A tryptophan in a helix, with a tyrosine one turn away, marks the site studied here on an AB hydrolase-1 domain-containing protein from the grass family. The design is a 94-residue minibinder. All structures and binding changes below are a computational model's predictions, not observations.

Target sequence: MPSSTAVVPTAAEASSRIILVHGTGHGGWCWYRVATLLRAAGHRVHAPDLAAFGADARRLRDDDAPTFDDYSRPLLDAVRALPDGERAVLVGHSFGGMSVALAADTLPDKVAAAVFVAALMPDCASPRPDVIEKSSSSSSSSSSSPGKLPLTDWVDCATDEEHAPPSVLFGPEFMRRKLYQLSPEEDITLSRSLVRVSSYYVDDMRRRPPFGEDRYGAVRKVYVVCGQDQAIVEAYQRRMIAGCPVEEVREIAGADHMAMFSAPVELAGHLADVANTYT

Starting binder: GKKDDDDDELDEELEELFEELLRLFLKIFREFDKHDDDEPNEEVVEFMKEFNKLLPKLFKSKNPKEFEEAMKQERELMKKYFKLIEELEEEEEE

A model of the two together, with the target as the first chain:
Amino acid sequence: MPSSTAVVPTAAEASSRIILVHGTGHGGWCWYRVATLLRAAGHRVHAPDLAAFGADARRLRDDDAPTFDDYSRPLLDAVRALPDGERAVLVGHSFGGMSVALAADTLPDKVAAAVFVAALMPDCASPRPDVIEKSSSSSSSSSSSPGKLPLTDWVDCATDEEHAPPSVLFGPEFMRRKLYQLSPEEDITLSRSLVRVSSYYVDDMRRRPPFGEDRYGAVRKVYVVCGQDQAIVEAYQRRMIAGCPVEEVREIAGADHMAMFSAPVELAGHLADVANTYT
Amino acid sequence: GKKDDDDDELDEELEELFEELLRLFLKIFREFDKHDDDEPNEEVVEFMKEFNKLLPKLFKSKNPKEFEEAMKQERELMKKYFKLIEELEEEEEE
């Protein structure tokens, strides 16, 4: 044992716990740059694959009628497994904001802060899926009918609205135009190879009551605005902020929808600051 | 964009190697993510650092020589961590 170094700092002594939650079609893999940066800064970082995404062996249609809770269960399990008294910063990207909201609603005492990165951030007054459907409308199209995907401008996406829940697989042109227009070419190419068939679980979520004001509503929220987002445009991001109290707003003016690729250092910096501040 | 006709990523051999790299990436990222932060697996951490450096070279090479050098580095990376790949595949089967 080195006699002069009393202790090499361990992650437990110097770390905050951060859980990074991917959105539609993606997986924990989309965080690979940010996770690497945050660990180098001394944080404990986990980027789970939600059910049927990333390297998860399951597929969307393996179960007859999967629910949003089923989809989010890996996140719920990770939060539930935190040691007593320990809390984590949950970071939701895009649709991952809904999974973060569910975790904060289910286990509020284990959430130090919920961070929304160009994410859907539901309020506690509206049906859960309203925030999803209104984001499509803010993109200059109306919401779909019941049993339909809440989509606009899905020109090259493969859809299935015949089976419950309705599903989509992002096409390369949609990804290039709406998600990755400022992201490095290697990251869009990586992502095209790894994105999977997804749902938004709108019908399932609509059957559930709004998130609780004394649970999710009471959890500290931080919004990270991505200024060049073409999928959830900045105006809609700010409309969500105006309708749902947040502790603070952070800005990445030059990020597209996929800020973990278009601005990974700046995003990691914001997430590290949040973790250091609220844990 | 990368959808232009002059892109040489359509070579069947190169596409197969890229798909193998992606499968490796997913498995190693899963181990990187599951790793006990108190005792990091140095091979997994080093792979992630090397991957982060290598991936842009594959996509930003402006001439055939730079691209071939990046592909050579990819193959050497895979060789170096072949044992790690086998161990990760065995654990995945559990």
């Amino acid at each position: 044992m080195p006699s002069s170094t009393a202790v090499v700092p361990t992650a437990a002594e110097a770390s905050s716990r951060i859980i990074l939650v991917h959105g539609t079609g993606h997986g924990g893999w989309c965080w690979y740059r940010v996770a690497t940066l945050l660990r180098a800064a001394g944080h404990r970082v986990h980027a789970p694959d939600l059910a049927a995404f990333g390297a998860d062996a399951r597929r969307l249609r393996d179960d007859d009628a999967p629910t949003f809770d089923d989809y989010s269960r890996p996140l719920l399990d990770a939060v539930r497994a935190l040691p007593d008294g320990e809390r984590a910063v949950l970071v939701g990207h895009s649709f991952g904001g809904m999974s973060v909201a569910l975790a904060a609603d289910t286990l509020p005492d284990k959430v130090a802060a919920a961070v929304f990165v160009a994410a859907l951030m539901p309020d506690c007054a509206s049906p859960r899926p309203d925030v999803i459907e209104k984001s499509s409308s803010s993109s200059s199209s109306s919401s779909s009918s019941p049993g339909k995907l809440p989509l606009t401008d899905w020109v090259d996406c493969a859809t299935d609205e015949e089976h419950a829940p309705p599903s989509v697989l992002f096409g390369p042109e949609f990804m290039r135009r709406k998600l990755y227009q400022l992201s490095p070419e290697e990251d869009i190419t990586l992502s095209r190879s790894l994105v999977r068939v997804s749902s938004y679980y709108v019908d399932d979520m609509r059957r559930r009551p709004p998130f609780g004001e004394d649970r999710y509503g009471a959890v500290r929220k931080v919004y990270v605005v991505c200024g060049q987002d073409q999928a959830i445009v900045e105006a809609y991001q700010r409309r969500m902020i105006a309708g749902c109290p947040v502790e603070e707003v952070r800005e990445i003016a030059g990020a597209d929808h996929m800020a973990m690729f278009s601005a990974p250092v700046e995003l990691a910096g914001h997430l590290a600051d949040v973790a250091n501040t609220y844990t | 964009g990368k959808k232009d006709d002059d892109d040489d990523e359509l070579d069947e051999e190169l596409e197969e190697l890229f798909e193998e790299l992606l499968r490796l990436f997913l498995k190693i990222f899963r181990e990187f993510d599951k790793h006990d932060d108190d005792e990091p697996n140095e091979e997994v951490v080093e792979f992630m650092k090397e991957f982060n450096k290598l991936l842009p070279k594959l996509f930003k090479s402006k001439n055939p020589k730079e691209f071939e050098e990046a592909m050579k580095q990819e193959r050497e990376l895979m060789k170096k961590y072949f044992k790690l790949i086998e161990e990760l595949e065995e654990e995945e089967e559990e």

The binder meets that pair, target Trp29 and Tyr32, and the surrounding surface with two helices and a connecting loop. Residues are the binder's unless marked as the target's. Each mutant is made from, and compared with, the current lead, initially the starting binder.

Problem. Lys49, in the second helix, has no steady target contact. Does p.Lys49Phe make this a weaker binder?

Solution. Not weaker; stronger, in fact, by prediction. Phe49 lies against target Thr36 and Ala40, probably covering their small side chains with its nonpolar ring. This mutant becomes the current lead.

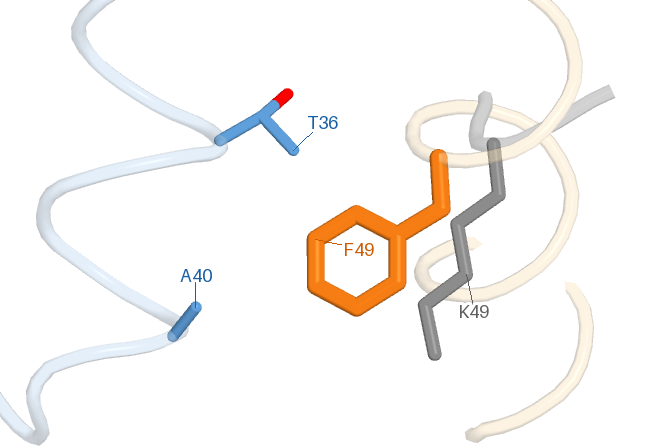
Close-up of p.Lys49Phe with target Thr36 and Ala40, showing the old side chain in gray, the new in orange and target residues in blue. Throughout, dashed lines are the polar contacts of just the one model drawn; only those that persist from model to model count as bonds in the text.

Problem. Consider p.Asn52Phe, in the second helix, where the asparagine touches target Tyr32 and hydrogen-bonds to target Thr36. Does it raise, lower or preserve binding?

Solution. It lowers predicted binding, so the lead stands. Phe52 meets target Arg33 instead, which may not repay the lost contacts in this setting.

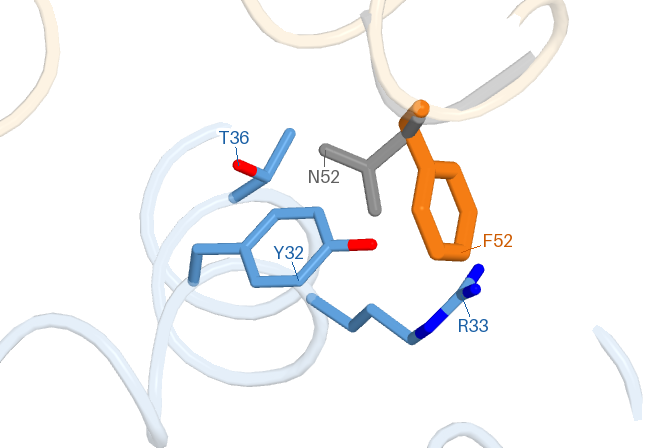
Close-up of p.Asn52Phe with target Tyr32, Arg33 and Thr36.

Problem. Leu26, in the first helix, rests on target Trp29 and Leu194. Will p.Leu26Ile let the binder engage more strongly?

Solution. No, less strongly in the model, and it is dropped. Ile26 keeps target Leu194 and reaches target Ala55 but leaves the tryptophan. Branching nearer the backbone probably gives the wrong shape for this spot.

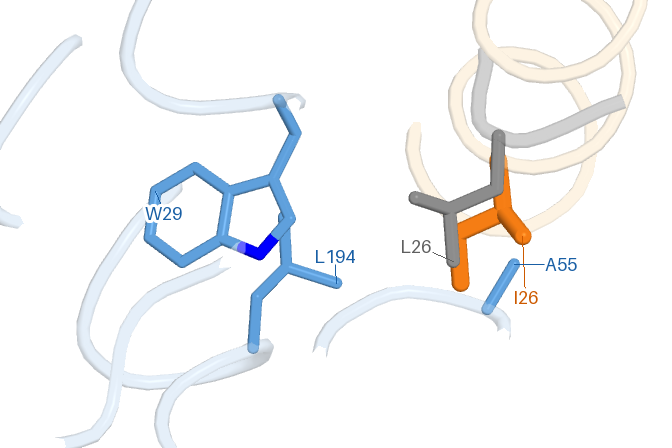
Close-up of p.Leu26Ile with target Trp29, Ala55 and Leu194.

Problem. In the first helix, Phe18 touches target Thr189 and Leu190, while Phe25 sits among target Trp29, Tyr32, Leu190 and Leu194. Should p.Phe18Tyr + p.Phe25Ala be considered a gain-of-binding mutant?

Solution. No, it is predicted to lose a great deal of binding and is discarded. The model cannot place the binder reliably. Removing the central Phe25 ring plausibly leaves a hydrophobic gap, though the added hydroxyl at 18 could also contribute.

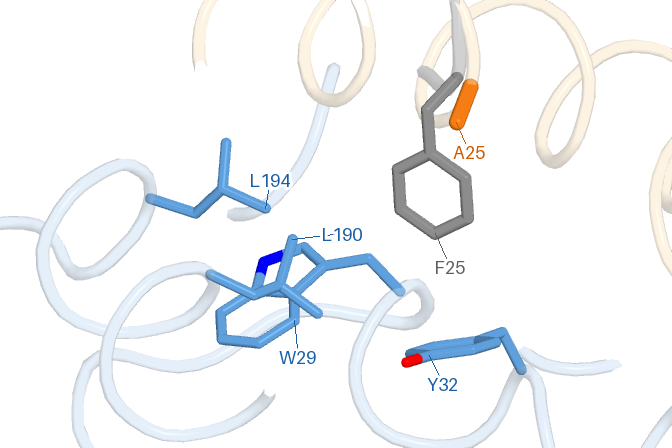
Close-up of p.Phe25Ala with target Trp29, Tyr32, Leu190 and Leu194.

Problem. Leu22, in the first helix, contacts target Leu190. For p.Leu22Ala, which way does binding move, if at all?

Solution. There is no clear directional change in the prediction, and Leu22 stays. Ala22 touches target Leu194 instead, suggesting that bulk is dispensable here.

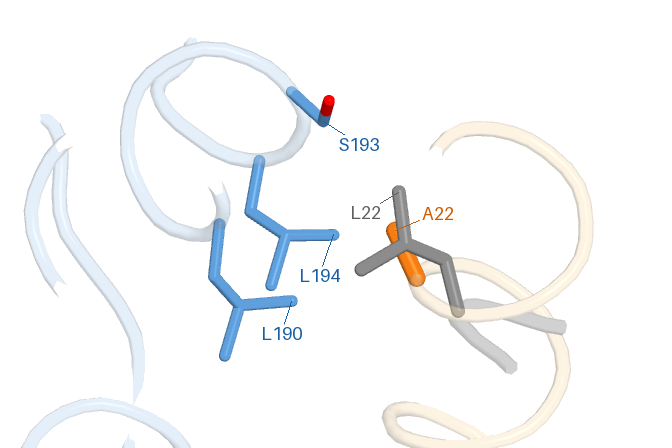
Close-up of p.Leu22Ala with target Leu190, Ser193 and Leu194.

Problem. Loop residue Asp37 forms salt bridges with target Arg17 and Arg44, while Lys53, in the second helix, makes no lasting contact. Does p.Asp37Ser + p.Lys53Asp bind less or more avidly than the current lead?

Solution. More avidly, as computed, and both substitutions are carried forward. Ser37 hydrogen-bonds to the backbone of target His43 and touches target Arg44. Asp38 now pairs with that arginine, and His35 makes a backbone hydrogen bond to target Arg39. The loop may fit better, but Asp53, despite having no steady contact, cannot be excluded as a contributor.

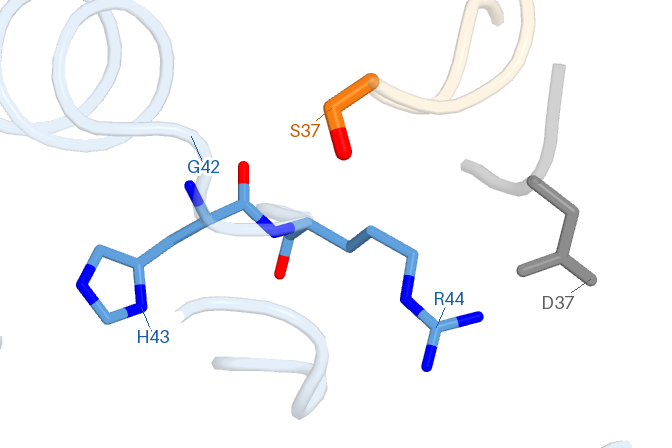
Close-up of p.Asp37Ser with target Gly42, His43 and Arg44, the old binder laid onto the new pose.

Problem. In this lead, Leu22 touches target Leu190, and Asn52 touches target Tyr32 and Arg33. Does p.Leu22Ala + p.Asn52Phe make a weaker binder?

Solution. Not weaker, just about equivalent in the model, so neither is kept. Ala22 meets target Leu194, and Phe52 adds target Thr36 to the existing contacts. Asp33 and His35 lose backbone hydrogen bonds to target Arg39, so gains and losses may cancel.

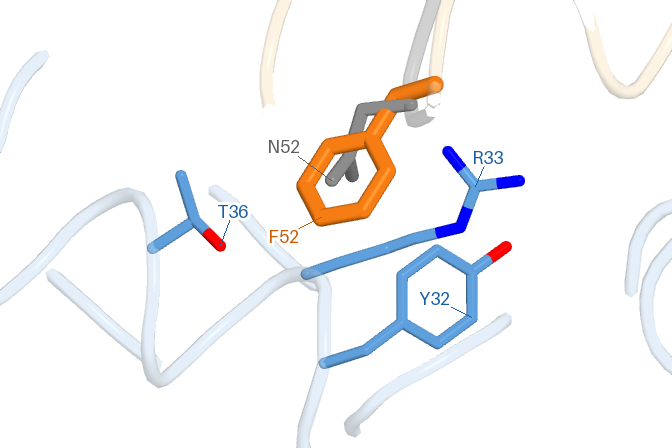
Close-up of p.Asn52Phe with target Tyr32, Arg33 and Thr36.

Problem. Consider p.Phe32Glu + p.Ser37Glu. Phe32, in the first helix, lies against target Ala35 and Arg39, with a backbone hydrogen bond to the latter, and Ser37 contacts target His43 and Arg44. Is binding raised, lowered or preserved?

Solution. Predicted binding is sharply lowered, and the lead is unchanged. Glu32 retains only a touch on target Arg39, and Glu37 merely grazes target Arg44. Neither forms a salt bridge, so nearby arginines seem no guarantee that added acids will help. Either substitution could be responsible.

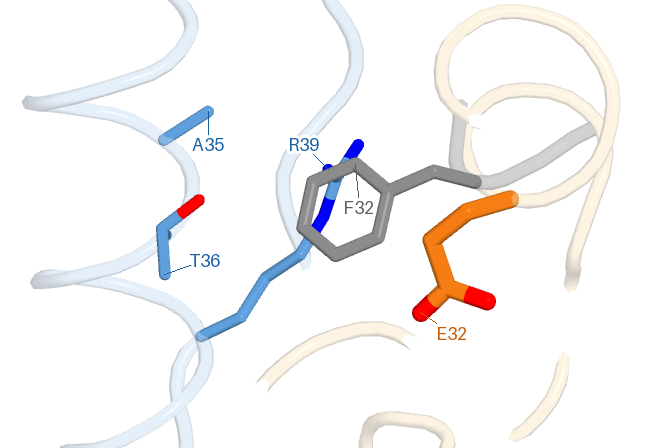
Close-up of p.Phe32Glu with target Ala35, Thr36 and Arg39.

Problem. Asp36, in the loop, forms a salt bridge with target Arg17, and Leu55, in the second helix, touches target Glu186. Will p.Asp36Lys + p.Leu55Phe engage the target more strongly?

Solution. No, it is expected to engage less strongly and is set aside. Phe55 adds target Leu190, but Lys36 has no stable partner and the loop loses hydrogen bonds, although Asp38 takes over target Arg17. A positive charge near arginines is a likely liability, but its effect is not isolated.

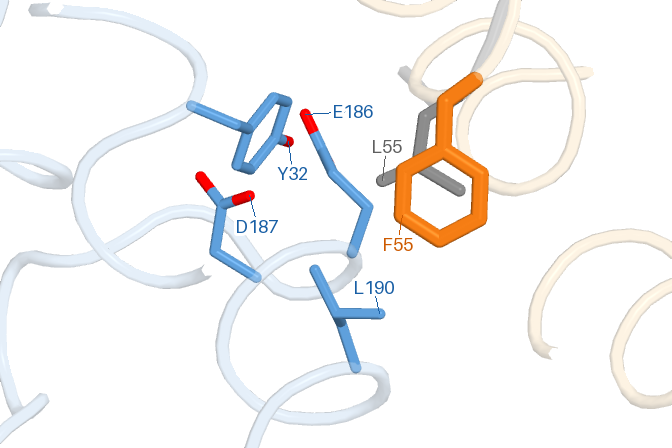
Close-up of p.Leu55Phe with target Tyr32, Glu186, Asp187 and Leu190.

Problem. Phe32 contacts target Ala35 and Arg39, and Phe49 covers target Thr36. Should p.Phe32Leu + p.Phe49Leu be considered a gain-of-binding mutant?

Solution. No, it loses binding in the model, and both rings stay. The leucines still reach target Arg39 and Thr36 respectively, but the target Ala35 contact goes, as does Asp36's salt bridge. Smaller side chains may cover this helix less well at one or both positions.

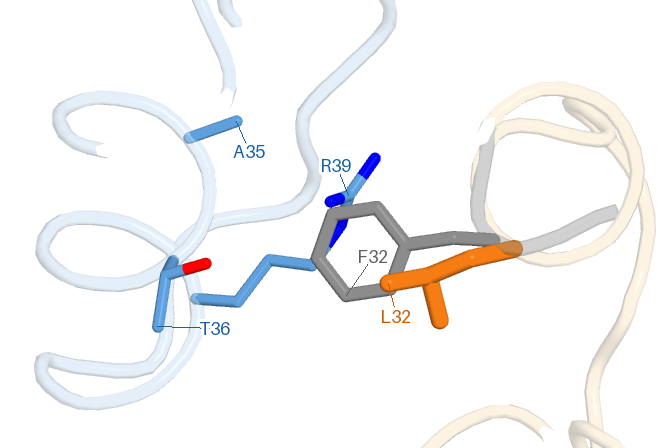
Close-up of p.Phe32Leu with target Ala35, Thr36 and Arg39.

Problem. In the second helix, Met48 touches target Tyr32 and Pro56 touches target Glu186. For p.Met48Tyr + p.Pro56Gln, indicate the direction of any binding change.

Solution. Upward: predicted binding improves, making this the current lead. Both contacts persist, and Gln56 adds a hydrogen bond to the backbone of target Glu185. Tyr48 offers ring-to-ring contact, while removing proline may steady the helix. The credit cannot be divided.

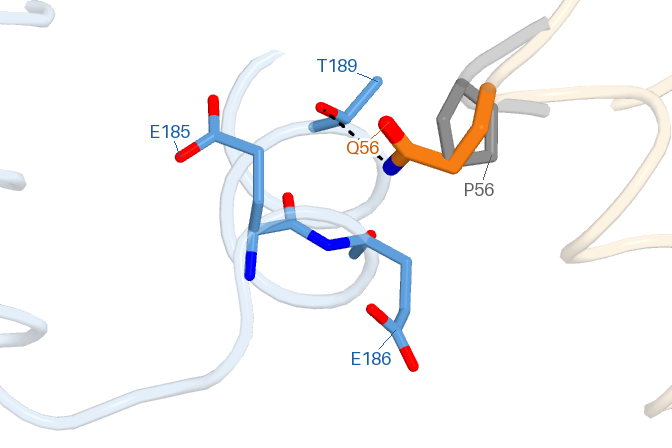
Close-up of p.Pro56Gln with target Glu185, Glu186 and Thr189, the old binder laid onto the new pose.

Problem. Phe29, in the first helix, nestles against target Gly28, Trp29 and Tyr32, while Val45, in the second, only brushes target Thr36. Does p.Phe29Leu + p.Val45Ser bind less or more avidly?

Solution. Far less avidly, by prediction, and it is not kept. No dependable bound structure emerges. Leucine may fail to fill the space beside the glycine and aromatic rings, though serine could also weaken the helix.

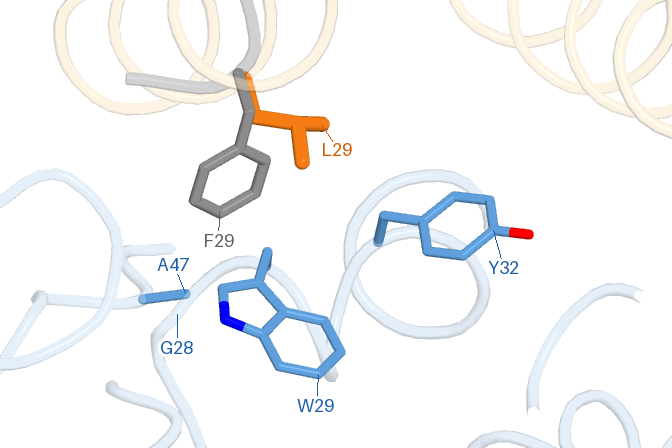
Close-up of p.Phe29Leu with target Gly28, Trp29, Tyr32 and Ala47.

Problem. Asn52 now hydrogen-bonds to target Tyr32 and touches target Glu186. Does p.Asn52Phe make this lead a weaker binder?

Solution. It is roughly equivalent, as computed, so Asn52 remains. Phe52 trades the hydrogen bond for contact with target Tyr32, Glu186 and Leu190. Its effect apparently depends on the surroundings, but no mutant carrying it has improved on its lead.

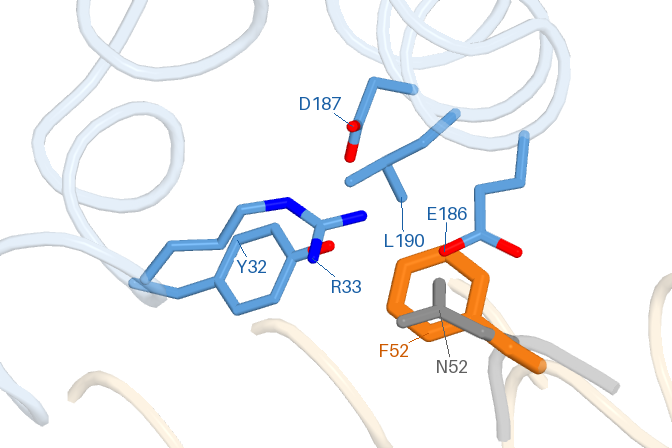
Close-up of p.Asn52Phe with target Tyr32, Arg33, Glu186, Asp187 and Leu190.

Problem. Consider p.Phe29Leu + p.Phe59Leu. Phe29 meets target Gly28, Trp29 and Tyr32, and Phe59, in the second helix, meets target Thr189. Is binding raised, lowered or preserved?

Solution. It is greatly lowered in the model, and the lead holds. Again the binder's placement is uncertain. The shared p.Phe29Leu is the likeliest cause, though it is not tested alone.

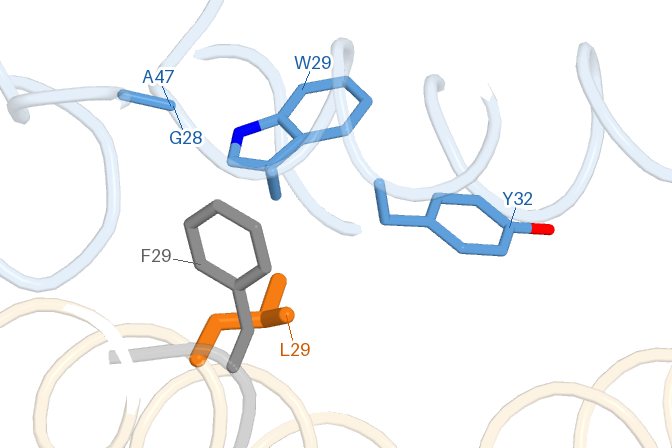
Close-up of p.Phe29Leu with target Gly28, Trp29, Tyr32 and Ala47.

Problem. Asp36 forms salt bridges with target Arg17 and Arg44, plus a backbone hydrogen bond to the latter, and Phe59 rests on target Thr189. Will p.Asp36Glu + p.Phe59Ser engage more strongly?

Solution. No, about as strongly by prediction, and neither is adopted. Glu36 keeps the backbone bond and the bridge to target Arg17, and touches target His46. Ser59 hydrogen-bonds to target Thr189. The ring at 59 seems replaceable, which strengthens the case that Phe29 matters.

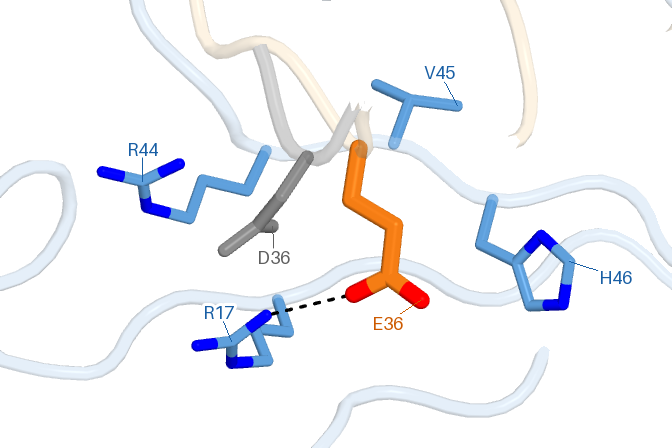
Close-up of p.Asp36Glu with target Arg17, Arg44, Val45 and His46.

The best design overall carries p.Asp37Ser + p.Met48Tyr + p.Lys49Phe + p.Lys53Asp + p.Pro56Gln. It is predicted to bind far better than the starting binder, with a confidently modelled interface.

Final binder: GKKDDDDDELDEELEELFEELLRLFLKIFREFDKHDSDEPNEEVVEFYFEFNDLLQKLFKSKNPKEFEEAMKQERELMKKYFKLIEELEEEEEE

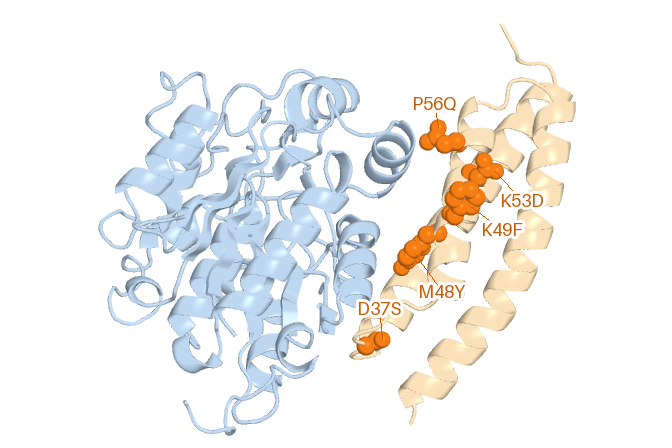
The whole final complex, with the target pale blue, the binder pale orange and side chains that differ from the start as orange spheres.

The predictions favor a hydrophobic center of Phe25, Leu26 and Phe29 around target Trp29, Tyr32 and Leu194, flanked by Phe32 and Phe49 along the helix bearing target Thr36 and Arg39. They favor an acid at 36 facing target Arg17 and Arg44, and retain Asp33 against target Arg39 and His46. Ser37 with Asp53, and Tyr48 with Gln56, are favored as pairs. Positions 22 and 59 appear to tolerate small side chains, and a ring at 52 brings no advantage. Avoid isoleucine at 26 and, on the evidence of paired substitutions, shrinking the rings at 25 or 29, replacing Phe32, or putting a positive charge at 36.